# Side-chain changes in a minibinder against a Nannocystis SMI1/KNR4 protein

The target was a Nannocystis protein of the SMI1/KNR4 (SUKH-1) family, or possibly one domain of it.

Target sequence: MHALESHFERFITRLVPGIEHSWQGATPEEIAEIESIAGRALPGFYWWFLTRMGRDMGDLTFASMDFTAARVIECYREEIDEPDLRYLLIGYQNDPMVPMHTWYDLDRPNREDALVLDREIAGGLTQVNFETFREMLAWKAMLNFRIEALPHGCKGKFKSDGADVRARLERAVETLNFEQPVPTGPFCGIFNRSDAAMICSIGPDSTVKNRLIFRLAADSEGIARRILGVITKETGLEVELGTSKR

Starting 65-residue minibinder: MMTEEEFLEAFDIIFKKLSERYEKGKLLFDSEEDIERYANFPANLVEEKAGENFDIEELVEEVLK

Predicted structure:
Amino acid sequence: MHALESHFERFITRLVPGIEHSWQGATPEEIAEIESIAGRALPGFYWWFLTRMGRDMGDLTFASMDFTAARVIECYREEIDEPDLRYLLIGYQNDPMVPMHTWYDLDRPNREDALVLDREIAGGLTQVNFETFREMLAWKAMLNFRIEALPHGCKGKFKSDGADVRARLERAVETLNFEQPVPTGPFCGIFNRSDAAMICSIGPDSTVKNRLIFRLAADSEGIARRILGVITKETGLEVELGTSKR
Amino acid sequence: MMTEEEFLEAFDIIFKKLSERYEKGKLLFDSEEDIERYANFPANLVEEKAGENFDIEELVEEVLK
């Protein structure tokens, strides 16, 4: 329980010094109830998350998605007749227009964590979202506290006629001296350096694997433009810039 | 059965509807990036419901309650 949780906590507290003082953990009774619902040992990262933030995540927020232990337990009591030993609800979507919630696939474990997917309460379609819960949290933290804090940004899509957009992007940003402060799987990317940051995601649509949605932010417009220019030149990826309202 | 182009059209309609609600303060997202990540699941539901002859906007209305 020391390496992954410690690494994530160092990452987040460097982004937002003191953020951990706003967290409130779930009670031992709540954690035990969730473990009973799951019918198996919880992933170690999720146990740590519940212990530290399971009642209140402080400023690390998801506006309509509720990751609190109490909300998860309430859903199981009121909306789920028979818990599934494979899928564990971890985030409840409170906006009724959005039809899916956030779940672990406990049959797809990953280093004290597990695959995170979208799924309705009743089941049916599943759609992979993140390789791990910790990368989901890290991606959101980068968006809220690094990307949004930099004064100049752009967003858009990288596209290719071929496969492997994620790997091409990763190689290009390494030549630009970006670091990956938290390791990620294939569904997103988190890249940081002293004067710029980039996050990306591959849309979870299995039929459109040749594009990557990105947000880039930097200390100046010139830095952001040079980064994009090098990426497109070195990778040959098409860039489709979006209209940003922020 | 949707083509890639039809799927992207459905995604764009869904994204626009969610973004419009967000701008009016009726959808509880922090950012457009949240909306973009969450639009794919409804788009996949639309694709799942599509037969040989379908109206994309009608299916989107069915999925987005």

The site on the target combined loops around Ala63, Met100 and Pro204, strands carrying Asp118, Gln127 and Arg215, and a helix bearing Trp139 and Lys140. All structures and binding outcomes described here were computed, and none was measured in an assay. Each design was made from, and compared with, the best one so far, called the working design.

## E36I

Glu36, in the binder's second helix, lay against target Ile213 and was changed to isoleucine. Predicted affinity, relative to the starting design, was lower. The complex could not be modelled reliably, so contacts offered no explanation, although β-branched residues generally suit helices less well than glutamate.

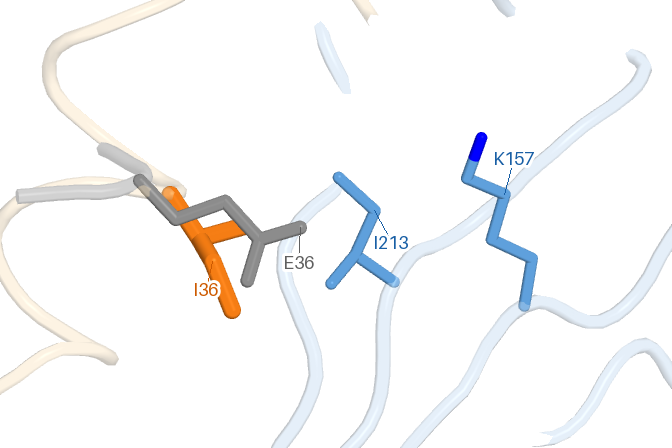
E36I beside target Lys157 and Ile213, with the old side chain gray, the new one orange and target residues blue. Dashes in these pictures mark polar contacts in a single prediction; only those that persist from model to model count as bonds in the text.

## R37E

Glutamate replaced the neighbouring Arg37, which hydrogen-bonded to target Asn129 and Ser201 and touched Phe130. This design's affinity was estimated to be far below that of the working design. No dependable binding arrangement emerged. The shorter, acidic side chain presumably could not replace arginine as a hydrogen-bond donor.

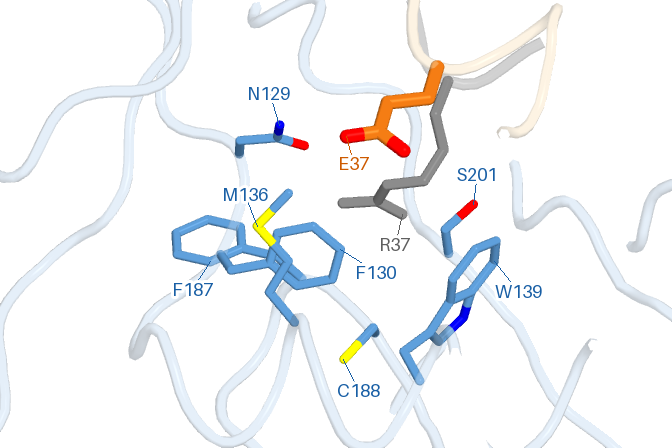
R37E laid onto the earlier design's pose, near target Asn129, Phe130 and Ser201.

## F7Y and F29Y

Two binder phenylalanines became tyrosines: Phe7, in the first helix against target Asp205, and Phe29, in the following loop against target Val98. With both introduced, binding was predicted to weaken. The binder's placement became uncertain. Burying a hydroxyl may have been costly, but neither change was tested alone.

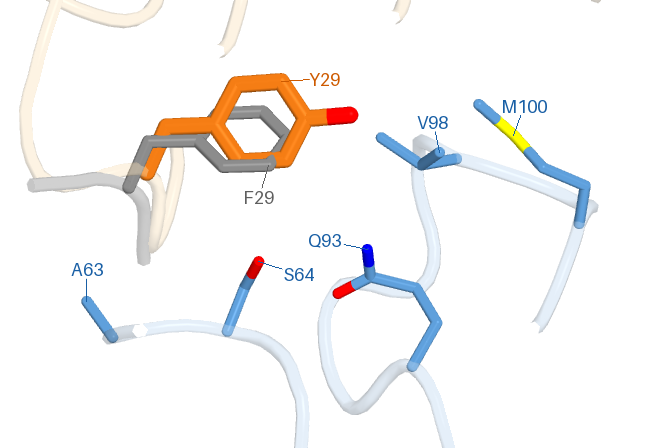
F29Y with target Ser64, Gln93, Val98 and Met100.

## P42F

Pro42, within the binder's second helix, rested on target Pro99 and Met100. Here a change to phenylalanine raised predicted binding greatly, and it entered the working design.

Phe42 kept the Pro99 contact while the binder shifted. Binder Asp30 gained contacts with target Phe62 and the Ser64 backbone, whereas binder Asp34 lost its salt bridge to target Lys140. Proline cannot donate a helical backbone hydrogen bond, so its removal may have mattered more than the added ring.

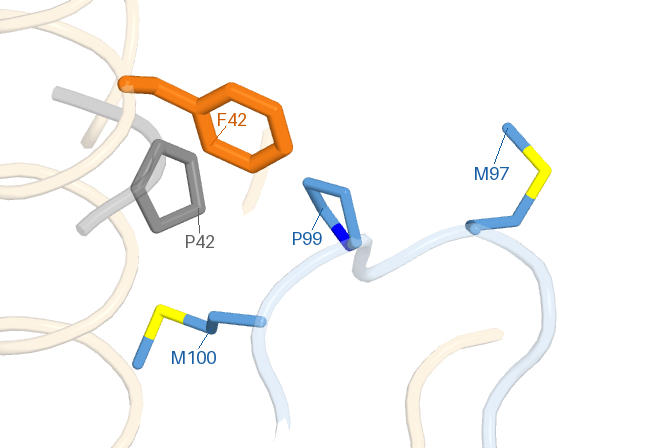
P42F beside target Met97, Pro99 and Met100.

## E36P

Binder Glu36, now salt-bridged to target Lys157, was changed to proline. Against the working design, modelled affinity was much lower. Pro36 touched target Ile213, and binder Arg37 lost contact with target Met100. Distortion of the second helix was a likely cause.

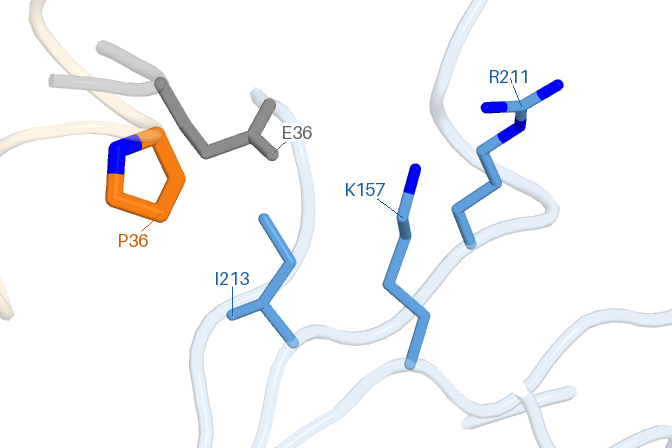
E36P near target Lys157, Arg211 and Ile213.

## E32F

Phenylalanine replaced Glu32, which formed a salt bridge from early in the second helix to target Lys155. Affinity was estimated to be close to that of the working design, which was retained. Phe32 lay against the same lysine, so nonpolar contact may have offset the lost charge pairing.

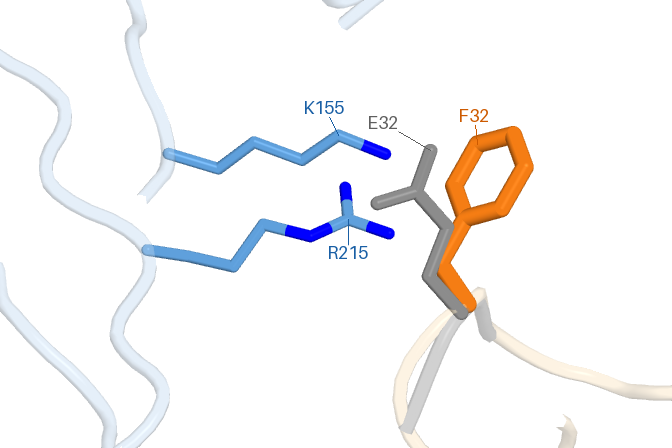
E32F beside target Lys155 and Arg215.

## L28I

Leu28, in the binder's loop, touched target Asn94 and Asp95 and hydrogen-bonded to the latter through its backbone. When isoleucine was introduced, binding was predicted to improve, and the change was carried forward. Ile28 preserved those interactions and also reached target Ala63, suggesting that its branching fitted better between the two target loops.

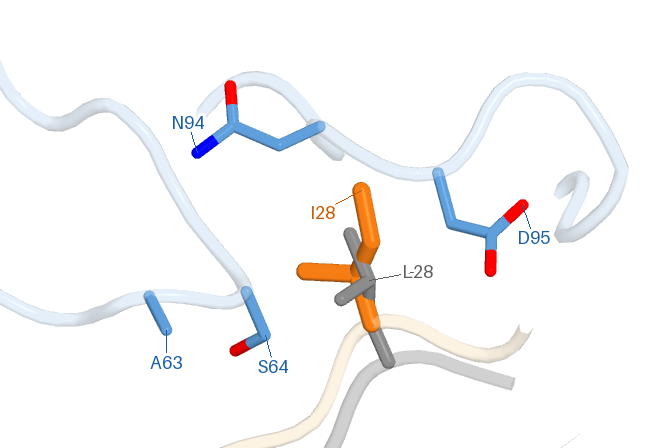
L28I with target Ala63, Ser64, Asn94 and Asp95.

## R21N

Arg21, in the binder's first helix, leaned on target Met97. Here asparagine lowered computed binding sharply. Asn21 made no consistent target contact, and binder Asn40 lost its hold on target Pro204. Asparagine was probably too short to reach the methionine.

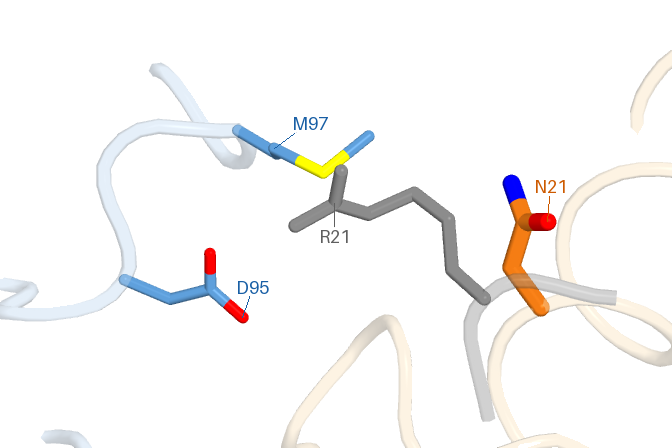
R21N near target Asp95 and Met97.

## L8D

Aspartate replaced Leu8, a first-helix residue with no persistent target contact. Predicted affinity was far lower than the working design's. Asp8 also stayed clear of the target, but binder Ile28 lost its packing against target Asn94 and Asp95. The effect was presumably indirect, perhaps acting through the arrangement of the binder's helices and loop.

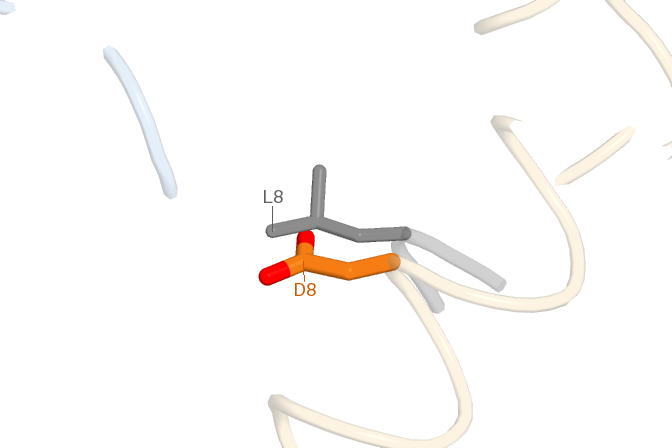
L8D, with no target residue close enough to be drawn.

## E32Y and E36G

Binder Glu32, paired with target Lys155, became tyrosine, while binder Glu36, then touching target Pro204, became glycine. The pair's affinity was estimated to fall far short of the working design's. Tyr32 met target Lys155, Gly156 and Ile213, and Gly36 only grazed Ile213. Glycine may have loosened the helix, since an aromatic residue had been tolerated at position 32, but the two effects were not separated.

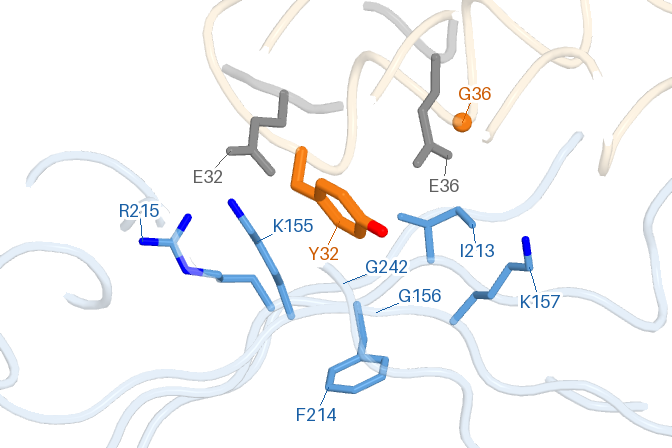
E32Y and E36G near target Lys155, Gly156 and Ile213.

## L8D and F29A

The change of Leu8 to aspartate, away from the target, was combined with alanine in place of loop residue Phe29, which only brushed target Ala63 and Ser64. With both introduced, binding was expected to improve, and both joined the working design.

Asp8 remained out of contact, and Ala29 scarcely reached target Ser64. Binder Leu27 and Ile28, however, gained packing against target Met97 and Ser64, respectively. Because L8D alone had fared badly, F29A accounted for the reversal, possibly by letting the loop settle. Whether it would have helped without L8D was not tested.

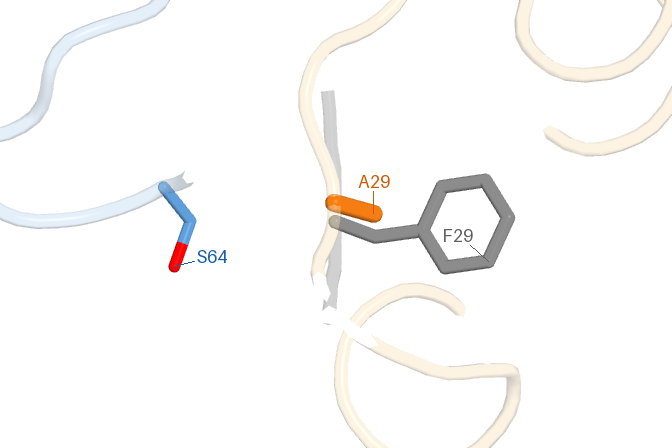
F29A beside target Ser64.

## I28P

Binder Ile28 now spanned target Ala63, Ser64, Asn94 and Asp95. Here proline lowered predicted binding. Pro28 touched only target Asp95 and Val98, and binder Asp30 lost its hydrogen bonds to target Ser64. Lacking an amide hydrogen, proline also gave up the backbone bond to Asp95, which probably contributed.

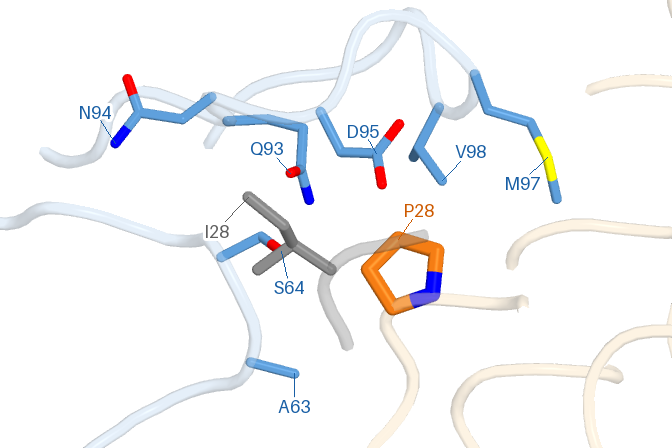
I28P with target Ala63, Ser64, Asp95 and Val98.

## Y38F

Phenylalanine replaced Tyr38, which reached from the second helix to target Val98 and Met100. Modelled affinity was similar to the working design's, and tyrosine was kept. Phe38 met the same residues, implying that the hydroxyl added little.

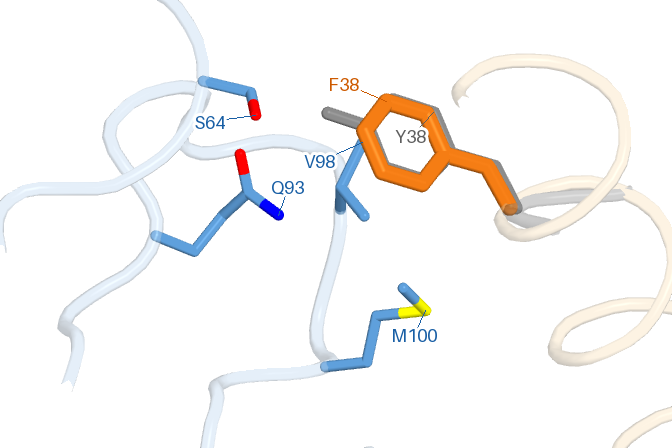
Y38F near target Gln93, Val98 and Met100.

## F41V

Valine replaced Phe41, a second-helix residue nestled among target Pro99, Met100, Asp118, Arg119, Glu120, Leu125 and Gln127. Affinity was estimated to be lower than that of the working design. Val41 retained only the Met100 contact and was apparently too small to fill this pocket.

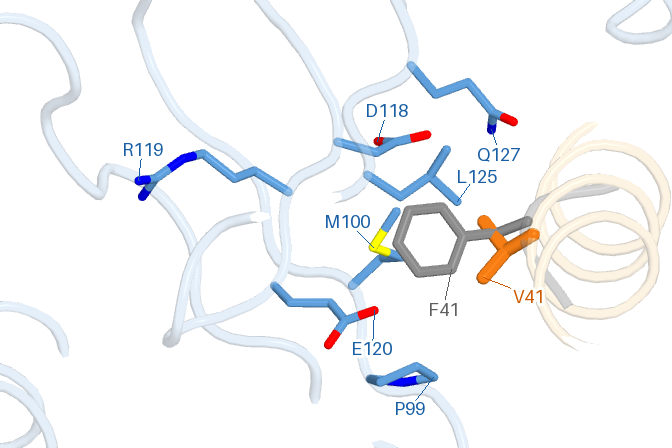
F41V with target Met100, Asp118, Leu125 and Gln127.

## E48L

Glu48, late in the binder's second helix, made only glancing contact with target Leu125. When leucine was introduced, binding was predicted to stay about the same, and the change was not kept. Leu48 found no lasting partner, suggesting that the position lay outside the useful interface.

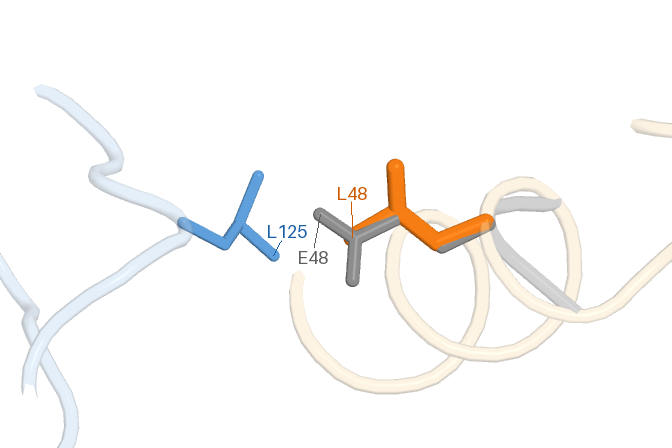
E48L near target Leu125.

## F41I

Binder Phe41, which occupied its pocket and hydrogen-bonded through its backbone to target Gln127, was next changed to isoleucine. Here computed binding fell steeply. Ile41 touched only target Met100 and Asp118, and binder Arg37 lost hydrogen bonds to target Gln127 and Asn129. As with valine, a β-branched side chain seemed a poor substitute for the flat ring.

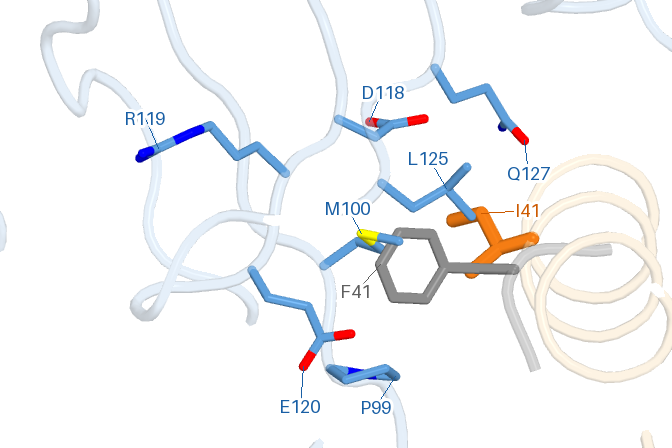
F41I with target Pro99, Met100, Asp118 and Gln127.

## E33M and D34Y

In the second helix, methionine replaced Glu33, which touched target Trp139 and paired with Arg215, and tyrosine replaced Asp34, which paired with target Lys140. Predicted affinity, relative to the working design, was lower. Met33 spread across target Trp139, Ile199, Cys200 and Ile213 to Arg215, while Tyr34 met Trp139. Both salt bridges disappeared, as did that between binder Arg37 and target Asp118. The added packing apparently did not repay these losses, though neither change could be blamed individually.

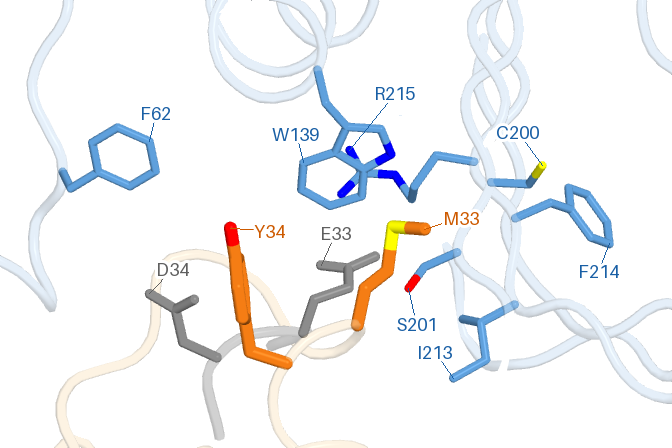
E33M and D34Y near target Trp139, Cys200, Ile213 and Arg215.

## The final design and the target's preferences

The best design carried L8D, L28I, F29A and P42F, and its predicted binding was far better than that of the starting design.

Final sequence: MMTEEEFDEAFDIIFKKLSERYEKGKLIADSEEDIERYANFFANLVEEKAGENFDIEELVEEVLK

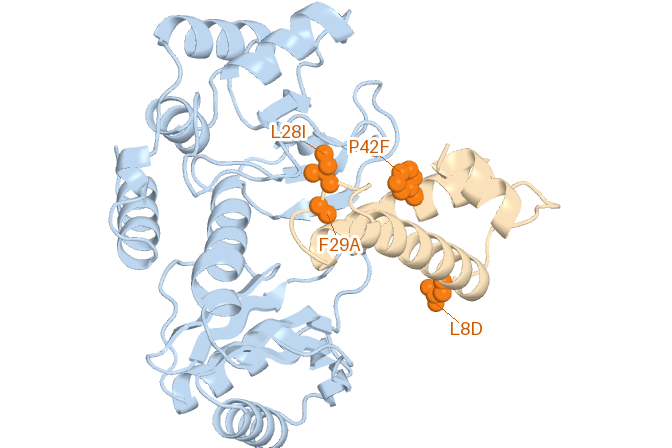
The final complex, with the target pale blue, the binder pale orange and the side chains that differ from the start as orange spheres.

The predictions favored an interface carried by the binder's second helix and the loop before it. The helix was best served by phenylalanine at 41 in the pocket beside target Met100, arginine at 37 facing target Asp118 and Asn129, an aromatic ring at 38, and phenylalanine rather than proline at 42. Acidic residues at 33 and 34, judged together, suited target Arg215 and Lys140. Elsewhere in the binder, the models preferred isoleucine at 28, with its backbone free to bond to target Asp95, and the reach of arginine at 21. Alanine at 29 and aspartate at 8 were supported only as a pair.

Binder positions 32 and 48 tolerated hydrophobic replacements without gain. The predictions argued against proline at 28 or 36, other poor helix formers at 36, charge reversal at 37 and β-branched residues at 41.